The starting design was a 115-residue nanobody, modelled against a DUF2171 domain-containing protein.

Target sequence: MEEKIDRNDVIKKEARGLDDYDLGEVQEVDDKYVITKKGVVDKDRFYIPREKAIRFDEDKLWFDVSKDEAKAYKRD

Starting nanobody: QLQLVESGGGLVQAGGSMRLSCAASRNIRTFLVGWHRQAPGKQRELVAKILLGLPYEADSVKGRFTISRDNTKNTVYLQMNSLKVEDTAVYYCAATSARPPETYWGQGTQVTVSS

Computed backbone of the complex, before any changes:
Amino acid sequence: MEEKIDRNDVIKKEARGLDDYDLGEVQEVDDKYVITKKGVVDKDRFYIPREKAIRFDEDKLWFDVSKDEAKAYKRD
Amino acid sequence: QLQLVESGGGLVQAGGSMRLSCAASRNIRTFLVGWHRQAPGKQRELVAKILLGLPYEADSVKGRFTISRDNTKNTVYLQMNSLKVEDTAVYYCAATSARPPETYWGQGTQVTVSS
């Protein structure tokens, strides 16, 4: 029996890009994106393609996303 | 210290299906696990990878191959459909830990697709 991994495992984890660039905190995961929120009072949301995730260590989820690429994934 | 054992390879007719398994000797829930393949005379290439519930399949196999995992069995699968002769290769399972990042490889399983 195959069991799908629980998407909730990454919720509230830190999101980081290349060179440890801060992508905020994971808020939700859907079929296409990992959605993060950066800042205390801010409105910066990043819609990062799920396939960009490359490493997870229980605290942080890292993405193969540069600072420049992150700008393209930003949505308000 | 981590052993990966691939199984499920063999001979299959073009258009057919086959499922590969990669059984790990211990829990790999947080590892990035991938399937790579190497055809004779070619470089090893990534076919698919999965991290938690976040799968990816390379463009050359997208729509035909699906990576999945069963954490209760410490096993990762590659379902291969609509197989083509060019899919013929030795398929390797690889798992990369988070801290420190270390990559472990299996011995490989031969997949041969006949026309």
């Amino acid at each position: 029996m195959e069991e799908k991994i629980d998407r909730n495992d990454v919720i509230k984890k830190e999101a980081r890009g290349l060179d440890d660039y801060d992508l905020g905190e994971v808020q939700e995961v859907d079929d296409k994106y990992v959605i993060t929120k950066k800042g205390v009072v801010d409105k910066d949301r990043f819609y990062i393609p799920r396939e960009k995730a490359i490493r997870f260590d229980e605290d942080k989820l890292w993405f193969d996303v540069s600072k420049d690429e992150a700008k393209a994934y930003k949505r308000d | 210290q981590l052993q990966l054992v691939e199984s499920g390879g063999g001979l299959v007719q073009a258009g057919g299906s086959m499922r590969l398994s990669c059984a790990a000797s211990r829990n790999i829930r947080t590892f990035l696990v991938g399937w790579h393949r190497q055809a004779p005379g070619k470089q090893r290439e990534l076919v698919a990878k999965i991290l938690l519930g976040l799968p990816y399949e390379a463009d050359s196999v997208k729509g035909r191959f699906t990576i999945s995992r069963d954490n209760t069995k410490n096993t990762v699968y590659l379902q291969m459909n609509s197989l083509k002769v060019e899919d013929t290769a030795v398929y390797y399972c690889a798992a990369t830990s988070a801290r420190p990042p270390e990559t472990y490889w299996g011995q490989g399983t031969q997949v041969t697709v006949s026309s």

Every structure and every effect on binding here was computed by a prediction model rather than measured. Residues are numbered sequentially along each chain, not by an antibody scheme.

All three binding loops reached the target. In CDR1, T30 and L32 rested on target F56 and I54, while R29 formed salt bridges with target D9 and E58. In CDR2, L51 and L52 covered the target stretch from A53 to F56, and L54, P55 and Y56 lay against target V34, R50 and E51. In CDR3, A98 and R99 met target D57, and the framework touched target E2.

## Mutant 1: G53->S + R99->S

In the G53->S + R99->S mutant, predicted recognition of the target was far better. Binder G53 had only grazed target I5 and R50, whereas serine hydrogen-bonded to target D9 and the backbone of D6. Losing binder R99 removed a salt bridge to target D57, but also a positive charge near target K60.

The pose shifted: binder L51, L52 and L54 picked up target L61, V10 and V29 respectively, and binder R29 lost both salt bridges. The new hydrogen bonds and hydrophobic packing probably outweighed the lost charge pairs. Both mutations were kept.

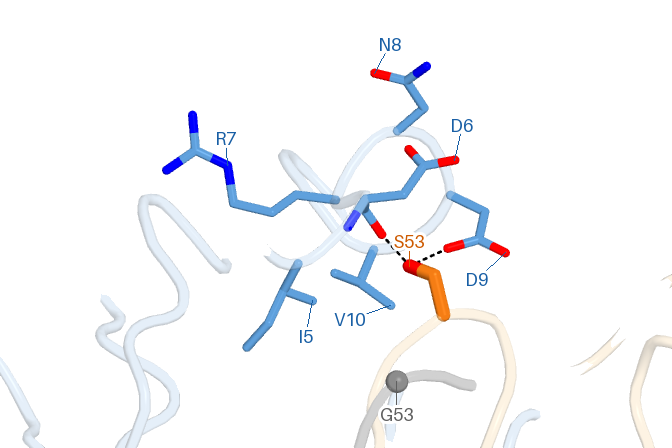
G53->S beside target D6 and D9, with the old residue in gray, the new side chain in orange and target residues in blue. These views use one predicted model apiece and draw its polar contacts as dashes; the text counts only contacts that most of the models share.

## Mutant 2: T30->N + A98->P

Adding T30->N + A98->P made essentially no difference to predicted binding. Asparagine lay on target F56 as threonine had, and proline matched alanine's contacts with target R55 and D57. Neither was kept.

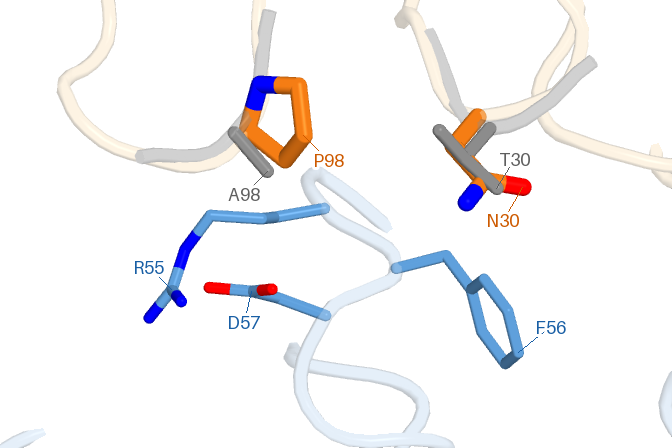
T30->N and A98->P beside target R55, F56 and D57.

## Mutant 3: T30->M + P55->R + A98->E

After T30->M + P55->R + A98->E, modelled binding fell below that of the best design so far. Methionine reached beyond target F56 to D57 and E58, and the framework gained contacts with target E2. However, arginine lost proline's packing on target R50 while keeping the backbone hydrogen bond, and glutamate lost contact with target D57. Each new charge may have been repelled by its like-charged neighbor. Binder L51 also slipped off target L61.

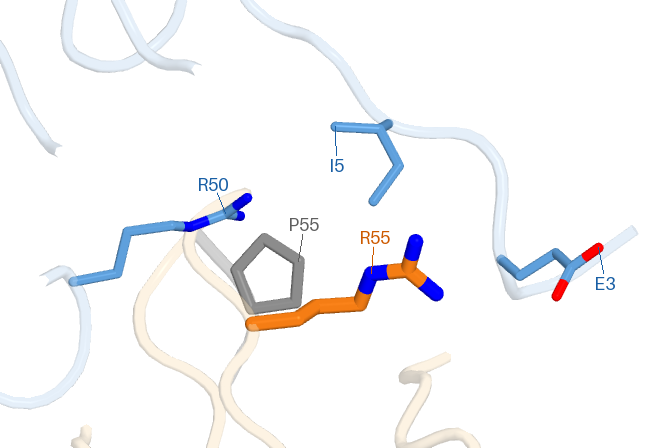
P55->R near target E3, I5 and R50.

## Mutant 4: L32->I + A98->W

The L32->I + A98->W mutant was expected to bind far less tightly than the best design so far. Isoleucine preserved the contact with target I54, while tryptophan kept target R55 but lost D57. The large ring may have fitted poorly, though so small a change in contacts hardly explains the drop.

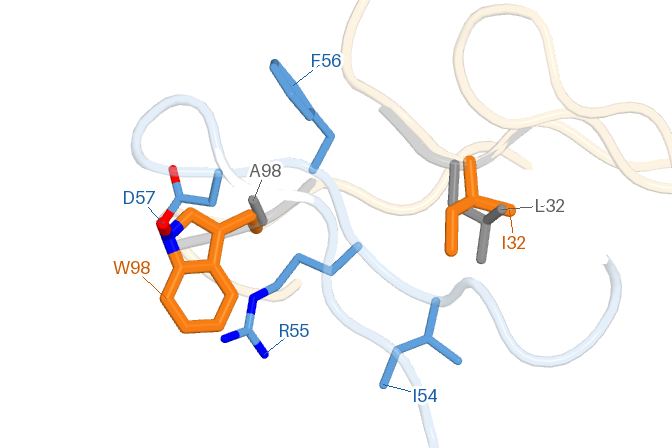
L32->I and A98->W beside target I54, R55 and D57.

## Mutant 5: K49->F + L52->F + Y56->T

Relative to the best design so far, K49->F + L52->F + Y56->T was predicted to strongly disfavor complex formation. No reliable pose emerged, leaving only the old contacts as clues. Binder K49 had hydrogen-bonded to the backbone of target E51, which a phenylalanine side chain cannot do. Binder Y56 had also leaned on that glutamate, and binder L52 had nestled among target D9, V10 and F56.

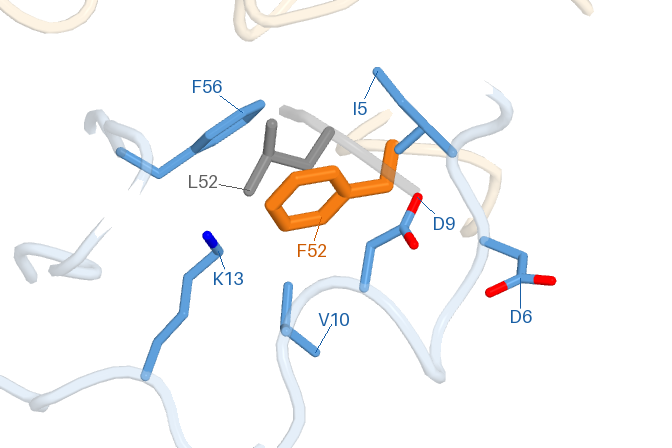
L52->F near target D9, V10 and F56.

## Mutant 6: S53->F + Y56->Q + A98->V

With S53->F + Y56->Q + A98->V, predicted recognition was far poorer, and the nanobody could not be placed with confidence. Phenylalanine put a bulky ring where serine had hydrogen-bonded to target D6 and D9. That is a plausible cause, but the residues facing target E51, R55 and D57 changed too.

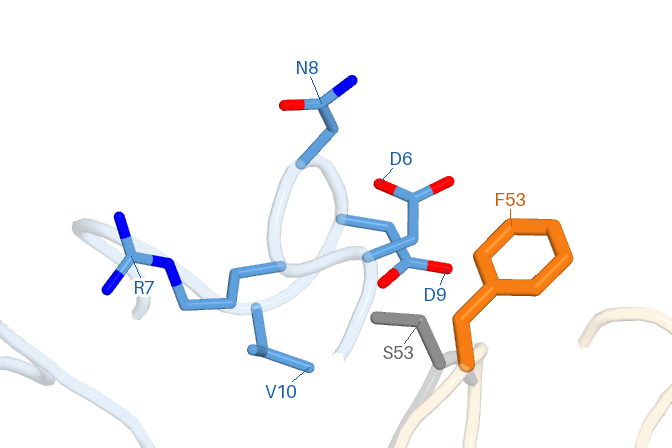
S53->F laid onto the earlier design's pose, beside target D6 through V10.

## Mutant 7: L51->F + S53->G + A98->P

Adding L51->F + S53->G + A98->P was expected to make binding much weaker. No dependable pose was found. Binder L51 had fitted against target A53, I54, R55 and L61, where a rigid ring may be too large, and glycine removed the hydroxyl of binder S53. The proline, tolerated in mutant 2, seemed the least likely cause.

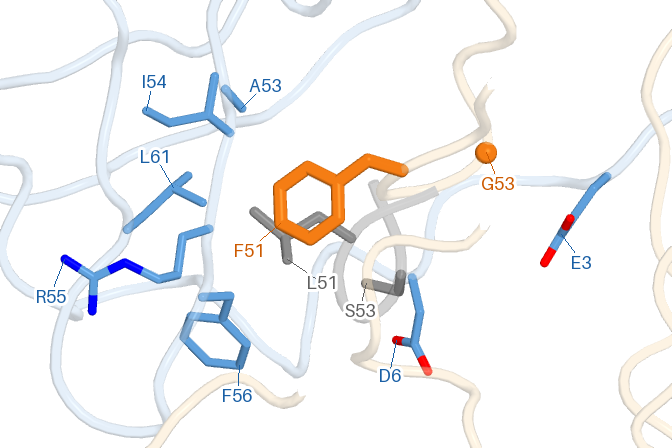
L51->F and S53->G with target D6, A53, I54, R55 and L61.

## Mutant 8: P55->A + Y56->F

Modelled binding moved upward after P55->A + Y56->F. Alanine kept the backbone hydrogen bond to target R50 but gave up proline's packing on target I5 and R50. Phenylalanine rested on target E51 as tyrosine had, suggesting that the hydroxyl was dispensable. These contacts do not explain the gain, though removing proline may have let the loop relax. Both mutations were carried forward.

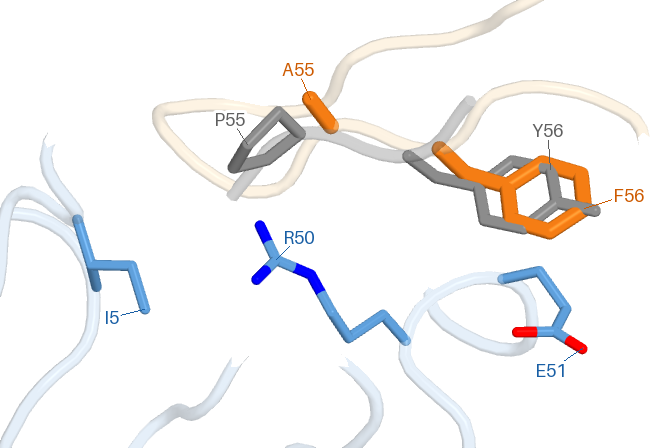
P55->A and Y56->F beside target I5, R50 and E51.

## Mutant 9: L52->K + S53->R

The L52->K + S53->R mutant was predicted to hold the target far less tightly than the best design so far. Lysine retained leucine's contacts and added a salt bridge to target D9. Arginine, however, lost serine's backbone hydrogen bond to that aspartate and merely brushed the surrounding loop. Complementary charge apparently could not replace a close fit.

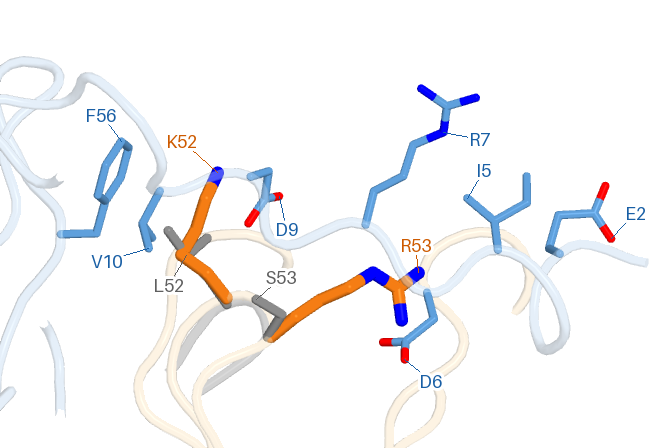
L52->K and S53->R near target D6, D9, V10 and F56.

## Mutant 10: A98->P + P100->G

A98->P + P100->G seemed to leave predicted complex formation unaffected. Proline touched target D57, where alanine had touched both R55 and D57, and binder position 100 made no lasting contact before or after. The best design so far stayed unchanged.

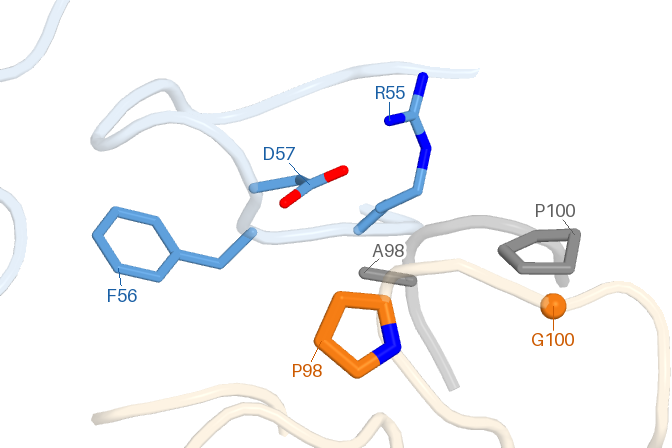
A98->P and P100->G near target R55, F56 and D57.

## Mutant 11: L32->Y + F56->N + S99->H

In the L32->Y + F56->N + S99->H mutant, computed recognition was much poorer. Tyrosine sat more fully on target I54 than leucine had, asparagine touched target R50 as well as E51, and histidine skimmed target D57 just as serine had. The contacts offer no clear explanation, although asparagine lacks the broad aromatic surface that had faced target E51.

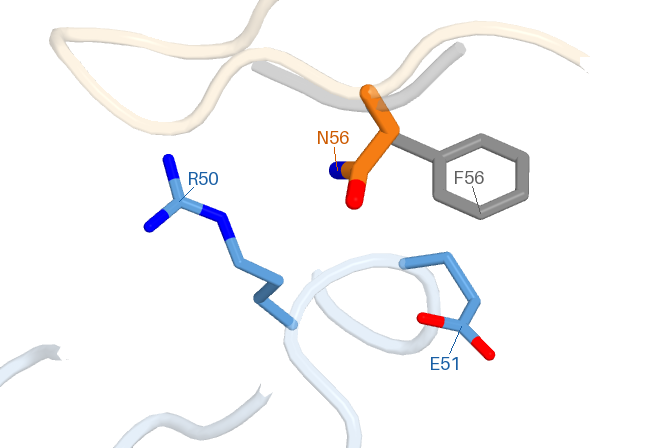
Binder F56->N beside target R50 and E51.

## Mutant 12: F56->Y + S99->R

Adding F56->Y + S99->R, which restored two starting residues, left expected binding about the same. Tyrosine stayed on target E51, and arginine replaced serine's glancing contact with salt bridges to target D57 and E58. Such charge pairs may earn little when they compete with water. Neither reversion was kept.

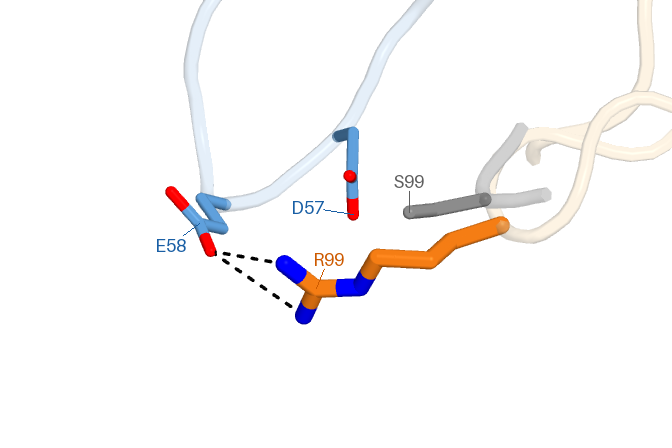
S99->R beside target D57 and E58.

## Mutant 13: A98->P + P100->G + P101->S

After A98->P + P100->G + P101->S, modelled binding rose above that of the best design so far. Binder P98 still lay on target D57, and its backbone now hydrogen-bonded to target R55, which binder G100 lightly brushed.

Only P101->S separated this design from mutant 10, so it made the difference in this setting despite having no steady target contact. Removing that proline probably let CDR3 settle differently. All three mutations were carried forward.

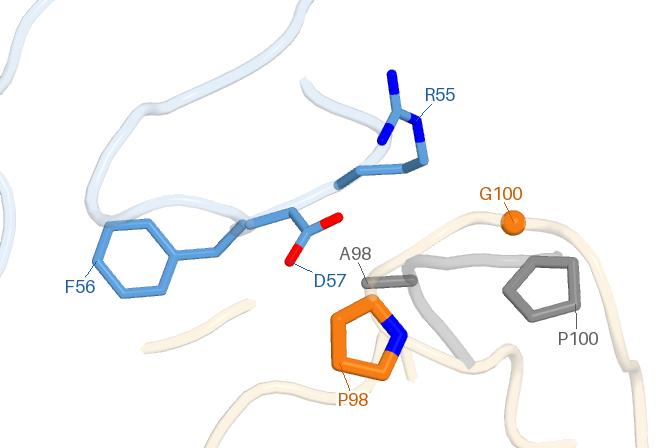
A98->P and P100->G alongside target R55, F56 and D57.

## Mutant 14: S53->V + P98->E

The S53->V + P98->E mutant was expected to bind far more weakly than the best design so far. Valine traded serine's hydrogen bonds with target D9 for a backbone bond to target R50. Glutamate lost the backbone bond to target R55 and brought a negative charge close to target E58. Binder R29 regained its salt bridge to target D9, but binder L51 and L54 lost target L61 and V10 respectively, suggesting looser hydrophobic packing.

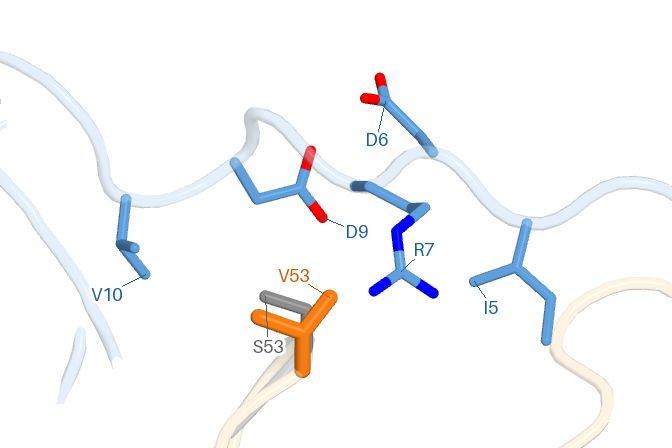
S53->V near target D6, D9 and V10.

## Mutant 15: L32->Y + A55->Q + S99->E

Relative to the best design so far, L32->Y + A55->Q + S99->E was predicted to strongly disfavor the complex. Tyrosine only grazed target I54, where leucine had rested. Glutamine kept the backbone bond to target R50, and glutamate, like serine, hardly engaged target R55 and D57. Next door, binder P98 lost its hold on both, perhaps because the added negative charge pushed CDR3 away from the aspartate.

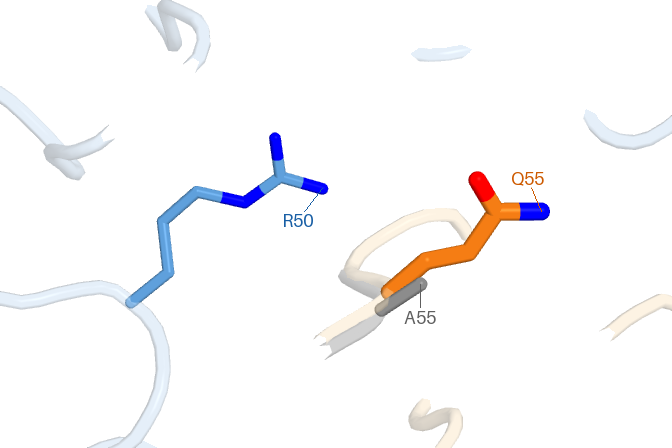
A55->Q beside target R50.

## Mutant 16: L54->G + S99->R

With L54->G + S99->R, predicted recognition was far poorer, and no trustworthy pose remained. Binder L54 had sat among target V10, V29, V34 and L61, a hydrophobic cluster that glycine has no side chain to fill. Since the arginine was tolerated in mutant 12, losing the leucine was the likelier cause.

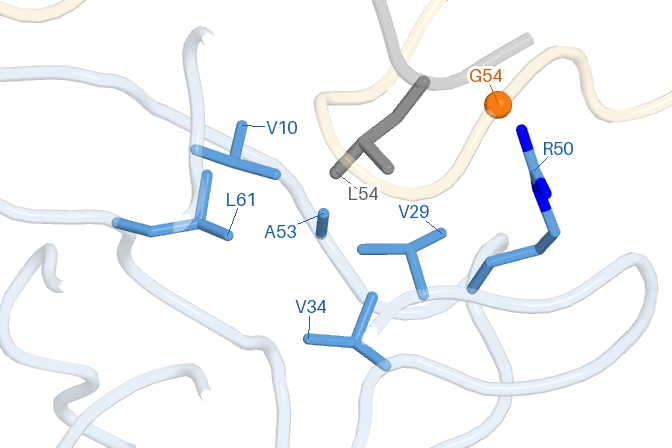
L54->G laid onto the earlier design's pose, among target V10, V29, V34 and L61.

## Mutant 17: T30->N + S53->G + F56->Y

Adding T30->N + S53->G + F56->Y was expected to weaken binding. Asparagine and tyrosine preserved the contacts with target F56 and E51, and each had appeared in a neutral mutant. That pointed to glycine, which lost the hydrogen bonds to target D9. Binder R29 paired with that aspartate instead, and binder L51 came off target L61.

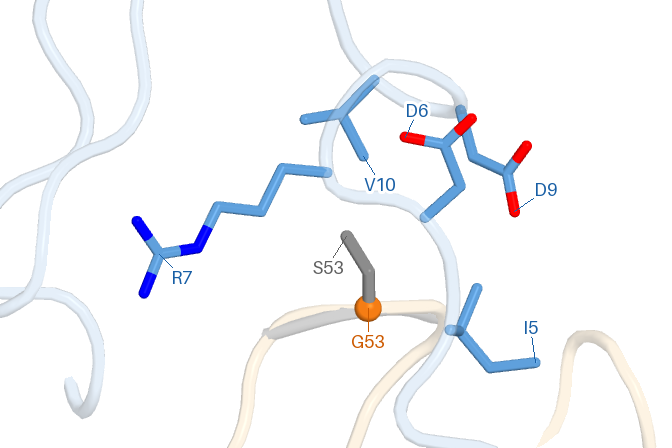
S53->G near target I5, D6 and D9.

## Mutant 18: S53->V + P98->Y

Modelled binding dropped sharply after S53->V + P98->Y. Valine pressed against target D6 and V10 and made a backbone bond to target R50, but the hydrogen bonds to target D9 disappeared. Tyrosine stayed on target D57 without proline's backbone bond to target R55. Again binder R29 paired with target D9 while binder L51 left target L61, hinting that serine helped seat the neighboring leucines.

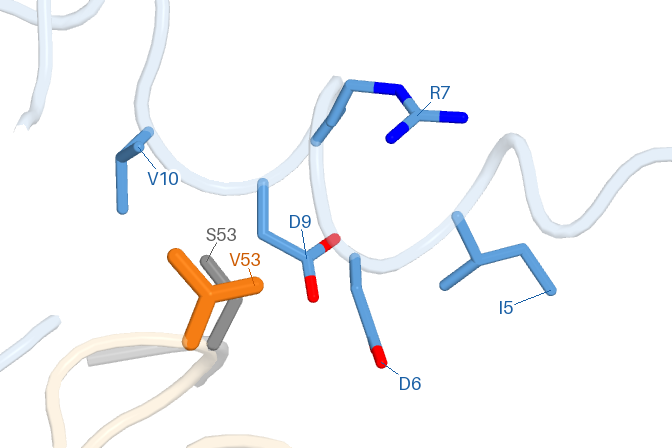
S53->V beside target D6, D9 and V10.

## Mutant 19: R29->A + S53->G

The R29->A + S53->G mutant was predicted to bind less tightly than the best design so far. Binder R29 had only skimmed target F56, and alanine made no steady contact. Glycine gave up serine's hydrogen bonds to target D9, probably the more important loss.

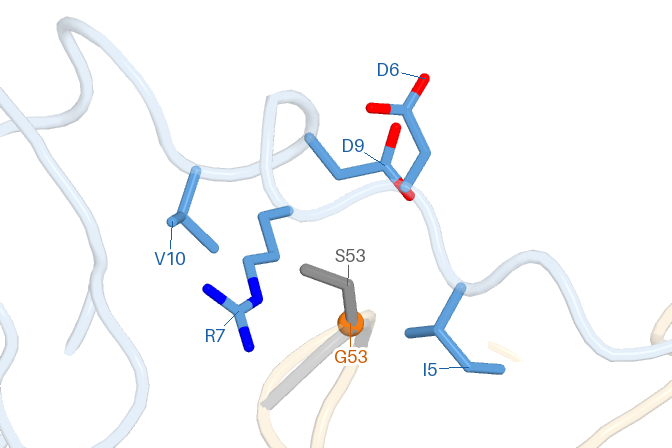
S53->G alongside target I5, D6, R7 and D9.

## The final design and what the target wants

The overall best was mutant 13, predicted to bind far better than the start and modelled with a confident interface. It carried G53->S + P55->A + Y56->F + A98->P + R99->S + P100->G + P101->S.

Final nanobody: QLQLVESGGGLVQAGGSMRLSCAASRNIRTFLVGWHRQAPGKQRELVAKILLSLAFEADSVKGRFTISRDNTKNTVYLQMNSLKVEDTAVYYCAATSPSGSETYWGQGTQVTVSS

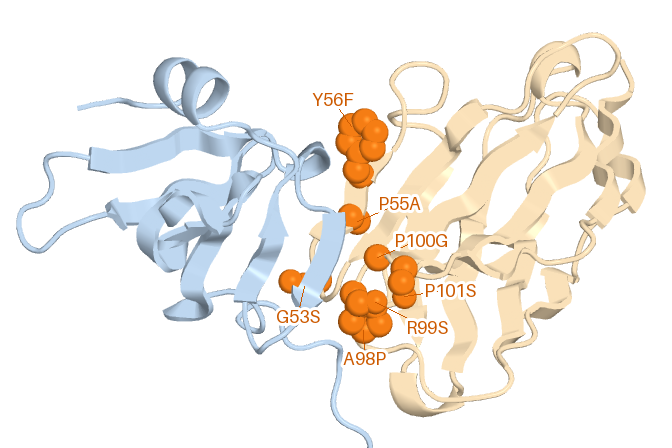
The whole final complex, with the target in pale blue, the binder in pale orange and side chains that differ from the start as orange spheres.

The predictions favored an interface built around CDR2. Leucines at binder positions 51, 52 and 54 covered a hydrophobic surface that included target V10, V29, V34, F56 and L61. Between them, binder position 53 did best as serine, small and able to hydrogen-bond to target D9. Alanine at binder position 55 sufficed for a backbone bond to target R50, while binder K49 and an aromatic ring at 56 held target E51.

At the edges, binder T30 and L32 covered target F56 and I54. In CDR3, the predictions favored a compact residue at 98, with proline bonding through its backbone to target R55 once the prolines at binder positions 100 and 101 were gone.

The same predictions argued against removing or enlarging the CDR2 leucines, replacing binder S53, putting a polar, non-aromatic residue at binder position 56, or placing bulk or negative charge at 98, although these changes always came with other mutations. Extra salt bridges brought no evident benefit. What this target appeared to reward was close hydrophobic packing, supported by a few well-placed hydrogen bonds.